The most distinctive residue at this site was a cysteine, the second-to-last residue of the target, a sulfurtransferase. It sat in the C-terminal tail, beside a surface formed by two helices and the loop connecting them.

Target sequence: MSKSITIEGREIPLDKEGYLRNLDDWSPAVAEYMATSEDIDLTEAHWEVLRLLQDFYRQFELSPAMRPLVKYVGQQLGADKGRSIYLMQLFPPSPARVASKIAGLPKPTNCL

Starting minibinder, 75 residues: QEAIEFVAVVRENGKVVLYVLRNGKWELVHASPRSIRHIQVSPKGRYLIFEVEEGDRRTLYFFDATDRKKPRVIQ

Predicted complex (target, then binder):
């Protein structure tokens, strides 16, 4: 039995944890659905982080875990935003997991 | 070009050393007198990211298994 959602008349398959099965299915409307399921209202501050994650994934084929995410945000958006508390305020309760899901990327994993 | 299969971090002679396993061999990727942490390998085994403690800073690096260059700082 597969999960799916309907977005703008299209049926989009999800895995059992609610992640996209096909990353090419992502759209801003999908992001809004994902954010609502996490009780988050997307603002421009959220969107800029989501775009950074998508750019990171395009370059390295990875969803970054929390510490690399914090570091990368600080590098790209400034030290005032490269803080765990800033990301926690945007994407509670788990910024790396939640932001990746909304960005249409795979769940972050750790090696070690 | 062989994909990264495994990663190991070991302490040798006062240094932290990052190895990758590919093509049946463990290869040195980076050595640091300080910590190497937050290591991730891309699912296809092409990219490795890791963070190195350098003085009072922590620097994020990547290694591309296909281009035979040493790790570079993520800009």
């Amino acid at each position: 039995m597969s999960k799916s959602i309907t977005i703008e008349g299209r049926e989009i398959p999800l895995d059992k944890e609610g992640y996209l099965r096909n990353l090419d299915d992502w759209s801003p409307a999908v992001a809004e659905y994902m954010a609502t399921s996490e009780d988050i209202d997307l603002t421009e501050a959220h969107w800029e982080v989501l775009r950074l994650l998508q750019d990171f994934y395009r370059q390295f084929e990875l969803s970054p875990a929390m510490r690399p995410l914090v570091k990368y945000v600080g590098q790209q958006l400034g030290a005032d935003k490269g803080r765990s508390i800033y990301l926690m305020q945007l994407f509670p309760p788990s910024p790396a997991r939640v932001a990746s899901k909304i960005a249409g990327l795979p769940k972050p994993t750790n090696c070690l | 070009q062989e994909a990264i299969e495994f990663v190991a971090v070991v302490r040798e002679n006062g240094k932290v050393v990052l190895y990758v396993l590919r093509n049946g061999k463990w290869e040195l990727v980076h050595a640091s007198p300080r910590s190497i942490r937050h290591i991730q390998v891309s699912p296809k085994g092409r990219y490795l990211i890791f963070e190195v403690e350098e003085g009072d800073r922590r620097t994020l690096y990547f290694f591309d298994a296909t281009d035979r260059k040493k790790p570079r700082v993520i800009q």

All structures here were computed rather than measured, so every effect on binding should be read as a prediction.

The binder met the target mainly through strands 4 to 6. Strand 4 ran past the tail and the connecting loop, while strands 5 and 6 and the binder's final loop covered the helices around target F56, F60, P68 and Y72. Each candidate was made from the best design so far, called the baseline, and compared with it. All mutations were in the binder.

## Candidate 1: F62M

F62M gave a poorer predicted binder than the starting design. On strand 6, binder F62 had rested against target F60. Methionine still reached that ring, but binder I74 lost its contact with target F56, and a hydrogen bond gained between binder Q40 and target T109 did not compensate. A flat aromatic ring probably suited this patch better than a flexible chain.

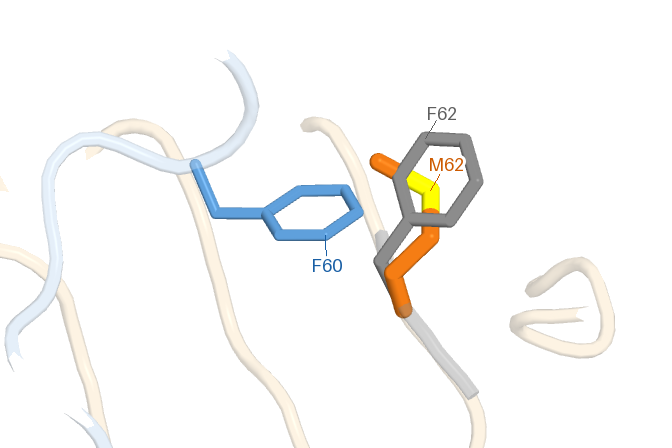
F62M beside target F60, with the old side chain in gray, the new one in orange and the target residue in blue. In every panel, a dashed line is a polar contact in that particular model; the text follows the consensus of the predictions, so the two can differ.

## Candidate 2: Q75L

Q75L ranked far lower. Binder Q75, the last residue of the chain, had hydrogen-bonded through its backbone to target Q76. With leucine there, the binder could not be placed reliably on the target. A polar chain end may have been preferable, but leucine has the same backbone, so the original contact did not explain so large a drop.

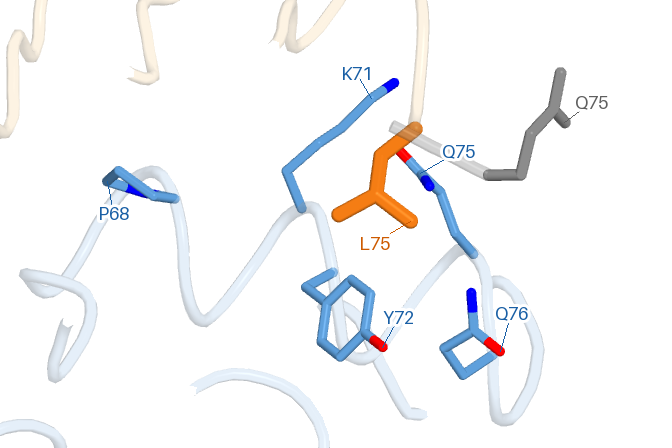
Q75L laid onto the earlier design's pose, near target P68, K71, Y72, Q75 and Q76.

## Candidate 3: I39F/T59E

Predicted binding was reduced by I39F/T59E. On strand 4, binder I39 had leaned on target L112 and formed a main-chain hydrogen bond with target C111. Phenylalanine kept the packing and lost the bond. Binder position 59 only grazed the target with either side chain. The bulky ring may have disturbed pairing with the tail, although neither mutation was tested alone.

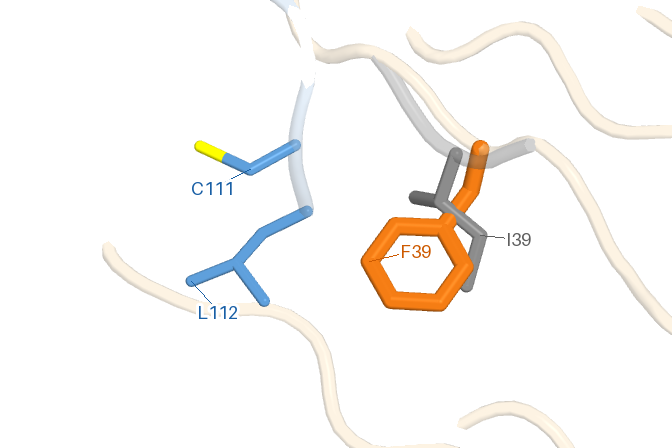
I39F next to target C111 and L112.

## Candidate 4: E53Q/F62Y

E53Q/F62Y was predicted to bind more tightly and became the baseline. Binder position 53, on strand 5, had no lasting target contact before or after. Binder Y62 lay against target F60 as phenylalanine had, and binder L60 picked up a contact with target K71. Tyrosine preserved the ring that methionine had removed and added a hydroxyl, which could suit a partly exposed position. Still, the gain could not be assigned to either mutation.

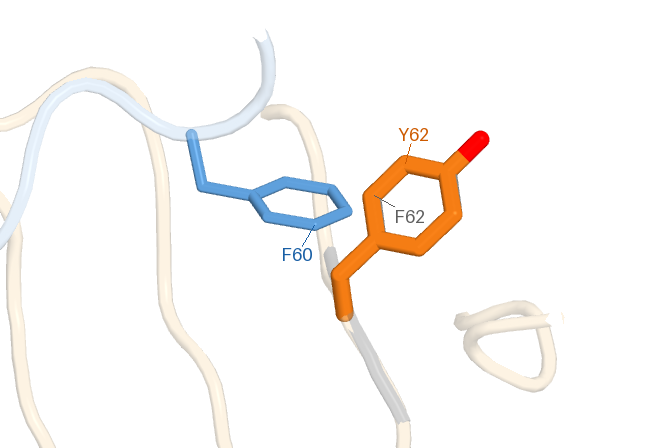
F62Y alongside target F60.

## Candidate 5: H38N

H38N left predicted binding essentially unchanged and was not kept. Histidine and asparagine at this strand 4 position both sat against target R67 and P68, so the imidazole ring appeared dispensable. The contact between binder L60 and target K71 disappeared without an evident cost.

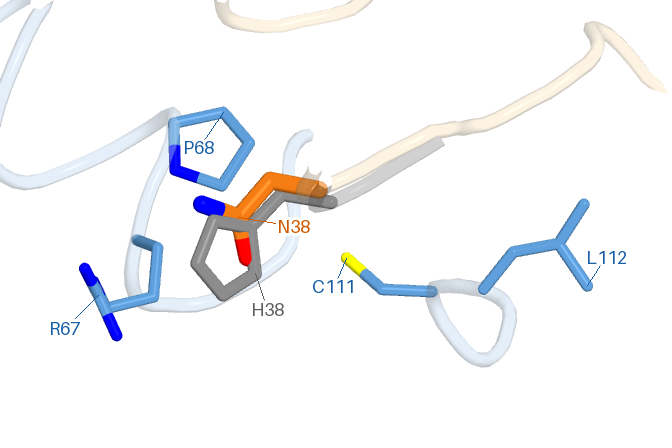
H38N with target R67, P68, C111 and L112.

## Candidate 6: V41L/R58V

V41L/R58V ranked about level with the baseline, which stayed in place. Binder residue 41 only brushed target L62, whether valine or leucine. On strand 6, replacing binder R58 removed a positive charge close to target R67 while preserving the backbone hydrogen bond to target K71. Relieving such a repulsion can help, but exposed charges are well screened by water, and this pair of mutations brought no net benefit.

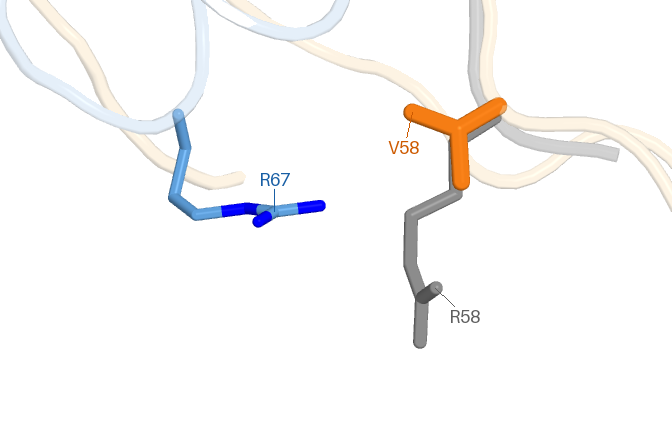
R58V near target R67.

## Candidate 7: E51L

E51L produced a better predicted binder and was carried forward with E53Q/F62Y. On strand 5, binder E51 had formed a salt bridge with target R67. Leucine gave that up and settled against target R67, P68 and K71, while binder L60 lost its contact with that lysine.

Arginine and lysine have long hydrocarbon stems, and together with a proline ring they can offer a sizeable nonpolar surface. Covering that surface was probably worth more than the salt bridge, particularly since a carboxylate pays to shed its water at an interface.

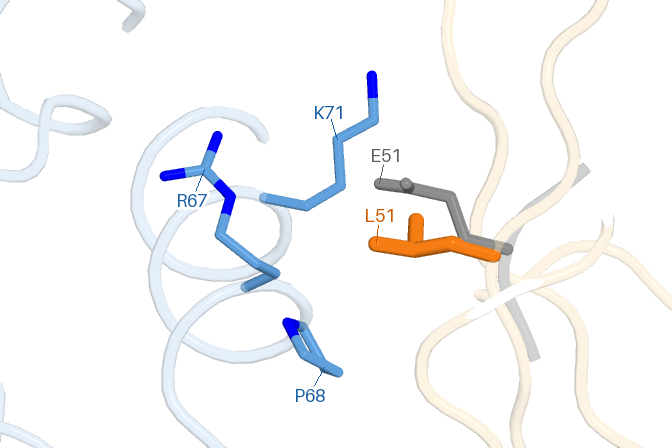
E51L among target R67, P68 and K71.

## Candidate 8: H38N

On the new baseline, H38N was expected to be neither a stronger nor a weaker binder. Binder H38 now touched target C111 as well as R67 and P68. Asparagine retained the helix contacts and let go of the cysteine, suggesting that this extra touch contributed little. Histidine stayed.

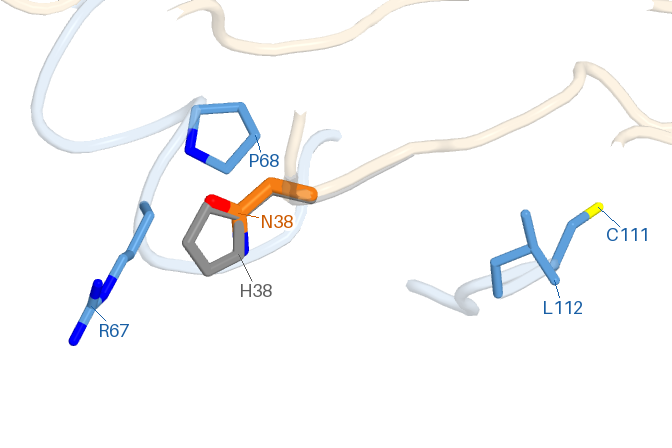
H38N shown against target R67, P68, C111 and L112.

## Candidate 9: L60I

L60I was predicted to bind more weakly. Binder L60, on strand 6, had rested on target P68, whereas isoleucine contacted target K71 and Y72 instead. The two side chains are the same size, but isoleucine branches closer to the backbone. That difference in shape apparently took it off the proline, and its new neighbors did not make up the loss.

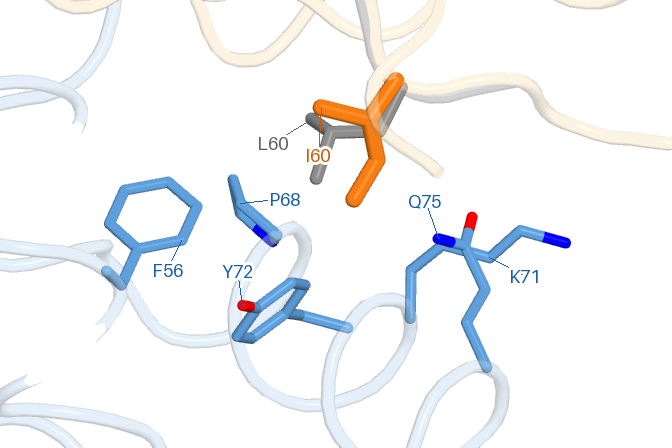
L60I with target F56, P68, K71, Y72 and Q75.

## Candidate 10: H38N/I39V

H38N/I39V made no appreciable difference to the ranking and was set aside. Binder N38 again stayed against target R67 and P68, losing the C111 contact but adding a main-chain hydrogen bond with target L112. Binder V39 kept isoleucine's packing and backbone bond with L112 and also paired with the backbone of target C111. More extensive hydrogen bonding to the tail thus did not translate into tighter predicted binding.

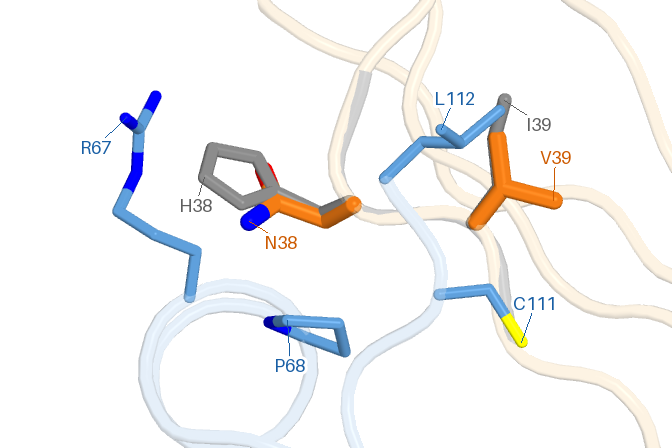
H38N and I39V beside target R67, P68, C111 and L112.

## Candidate 11: I39V

With I39V alone, predicted binding was about the same, and the baseline kept isoleucine. Both residues touched target L112 and hydrogen-bonded to its backbone. Both are also beta-branched and well suited to a strand, so isoleucine's extra carbon seemed to matter little.

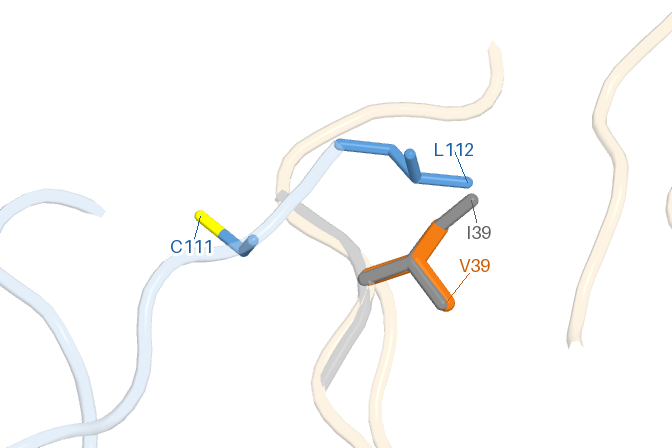
I39V by target C111 and L112.

## Candidate 12: S42H/R58E

S42H/R58E was a much poorer predicted binder. In the loop after strand 4, binder S42 had fitted against target E61 and L62. Histidine hydrogen-bonded to E61 but no longer touched L62, and binder Q40 lost that leucine too. Binder E58 kept the backbone bond to target K71 and turned the like-charge pairing with target R67 into a salt bridge.

These new polar contacts looked attractive, yet the larger histidine may have pried the binder off the target's connecting loop. Without the single mutants, the blame could not be divided.

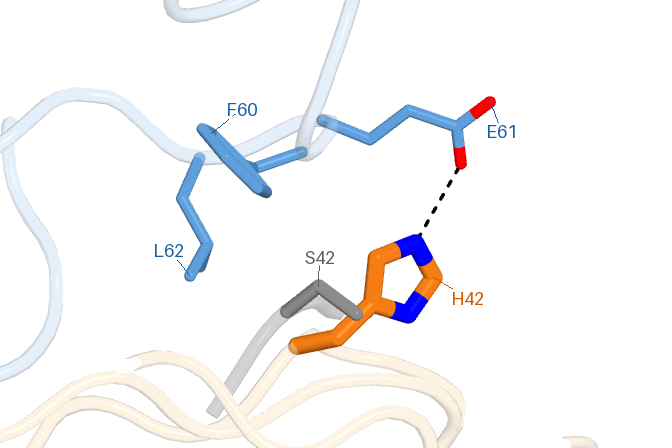
S42H near target F60, E61 and L62.

## Candidate 13: I39V/R58V

I39V/R58V ranked alongside the baseline and was not adopted. Binder V39 preserved the packing and backbone pairing with target L112, and binder V58 preserved the backbone bond to target K71. Once again, removing the charge near target R67 brought no visible reward, suggesting that the repulsion was mild.

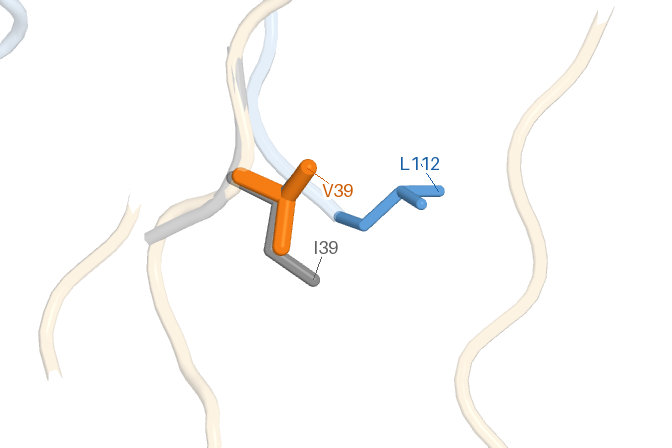
I39V next to target L112.

## Candidate 14: Y47F

Y47F gave a comparable predicted binder, so tyrosine remained. At this strand 5 position, either ring lay across target F60 and E61. The aromatic surface appeared to do the work, with little help from the hydroxyl.

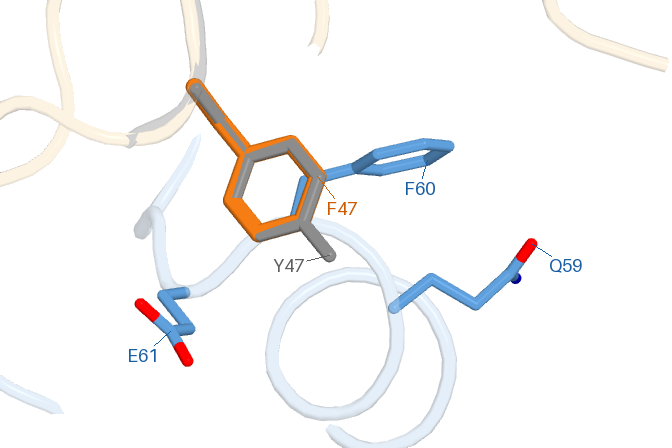
Y47F with target Q59, F60 and E61.

## Candidate 15: Y47F/I49V

Predicted binding held steady with Y47F/I49V, and the baseline stood. Binder F47 again covered target F60 and E61. Further along strand 5, binder I49 had touched target F56, L62 and P68, while the shorter valine touched F56 and F60. A smaller branched side chain seemed acceptable in this hydrophobic patch, even with a change of partners.

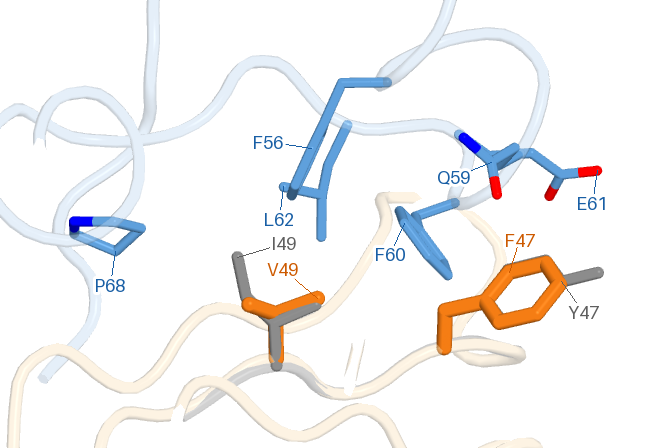
I49V and Y47F among target F56, Q59, F60, E61, L62 and P68.

## Candidate 16: R46Y/I49M

R46Y/I49M was expected to be a far weaker binder. Binder loop position 46 made no persistent target contact in either form. Binder M49 retained target F56, L62 and P68 and reached P64 as well, but binder L51 lost its packing against target R67, P68 and K71. The longer methionine may have gained its contact at its neighbor's expense, although an indirect effect of R46Y could not be excluded.

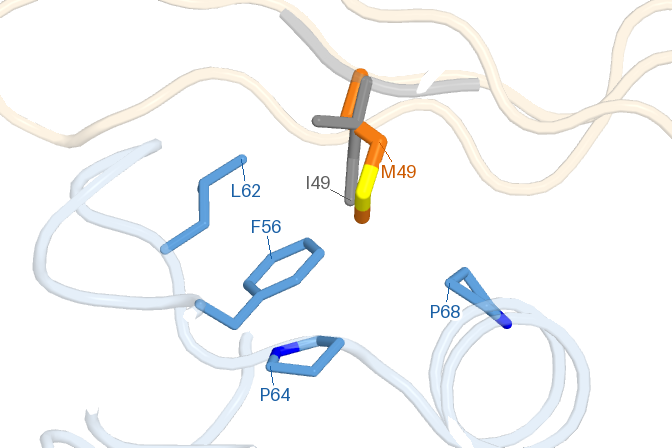
I49M amid target F56, L62, P64 and P68.

## Candidate 17: I39V/Q40Y

I39V/Q40Y sharply reduced predicted binding. Binder Q40, on strand 4, had nestled among target L62, P64, A65 and C111, hydrogen-bonding to the backbone of target S63 and A65. Tyrosine touched target L62, A65, P68, T109 and N110 but lost those bonds. Binder V39 also came away from the tail, and binder L51 from target P68.

Because I39V alone had been neutral, Q40Y was the likely cause. A glutamine amide can both donate and accept hydrogen bonds along an exposed loop backbone, in a geometry that a bulky phenol would struggle to copy.

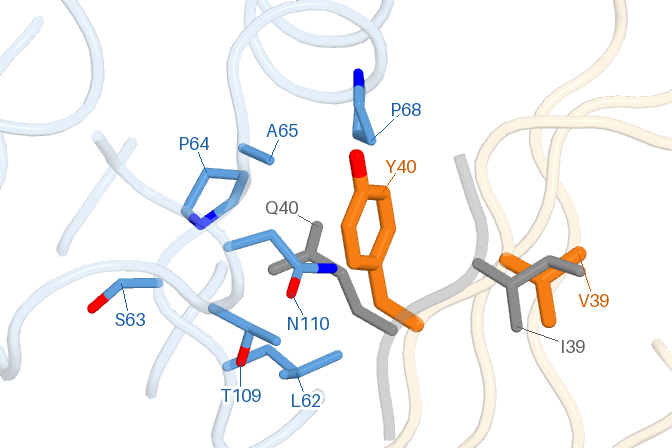
Q40Y and I39V with target L62, S63, P64, A65, P68, T109 and N110.

## Candidate 18: I39V/Y47W

I39V/Y47W was predicted to bind about as tightly as the baseline and was not retained. Binder V39 maintained the interactions with target L112, and binder W47 covered target F60 and E61 just as tyrosine had. The position seemed to have room for a larger ring without profiting from it.

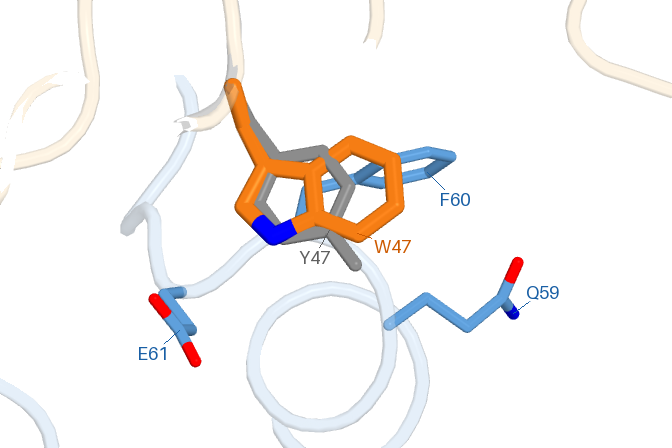
Y47W beside target Q59, F60 and E61.

## Candidate 19: Q40N/L60Y

Q40N/L60Y ranked far below the baseline. No dependable bound arrangement emerged, so there were no new contacts to interpret. Asparagine may have been too short to reach the backbone of target S63 and A65, or tyrosine too large for leucine's place against target P68. Either or both could have been responsible.

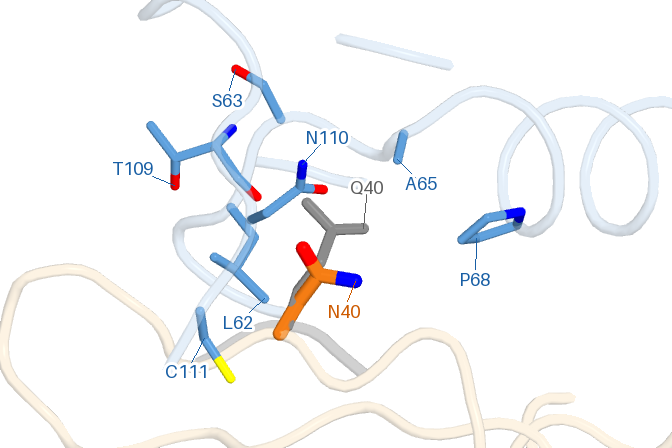
Q40N with target L62, S63, A65, P68, T109, N110 and C111.

## The final design

The best design overall was candidate 7, carrying E51L/E53Q/F62Y. It ranked far higher than the starting design, and its interface was predicted with confidence.

Final sequence: QEAIEFVAVVRENGKVVLYVLRNGKWELVHASPRSIRHIQVSPKGRYLIFLVQEGDRRTLYYFDATDRKKPRVIQ

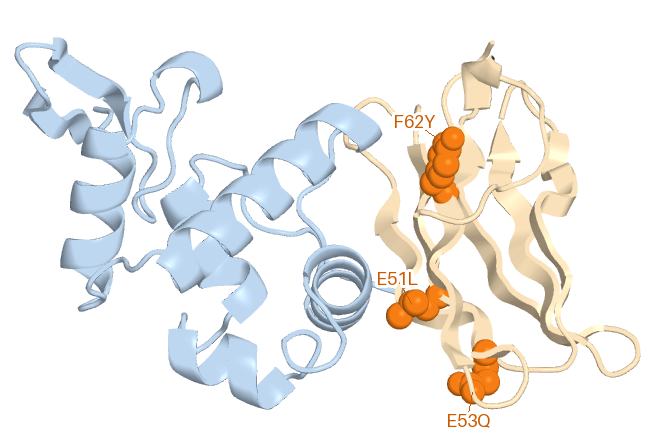
The whole final complex, with the target in pale blue, the binder in pale orange and the side chains that differ from the start as orange spheres.

The predictions favored a well-fitted hydrophobic face over the target's helices: binder L51 against target R67, P68 and K71, binder L60 on target P68, and isoleucine or valine at binder position 49 by target F56. Around target F60 they favored aromatic rings, with tyrosine, phenylalanine or tryptophan at binder position 47 and tyrosine at 62, the latter tested only alongside E53Q. Binder I74 also covered this aromatic patch but was never varied.

At the target's connecting loop, the predictions favored glutamine at binder position 40 to hydrogen-bond with the backbone, and a small serine nearby at 42. Along the target's tail, isoleucine or valine at binder position 39 maintained main-chain pairing. Binder position 38 accepted histidine or asparagine, and 58 accepted arginine or valine.

The single changes to avoid in the binder were methionine at 62, isoleucine at 60 and especially leucine in place of the terminal Q75. Paired mutations also cautioned against replacing binder Q40 or putting longer or bulkier side chains at 39, 42, 49 and 60. Overall, the predictions favored preserving the fit around target L62 and P68 over adding salt bridges or extra hydrogen bonds.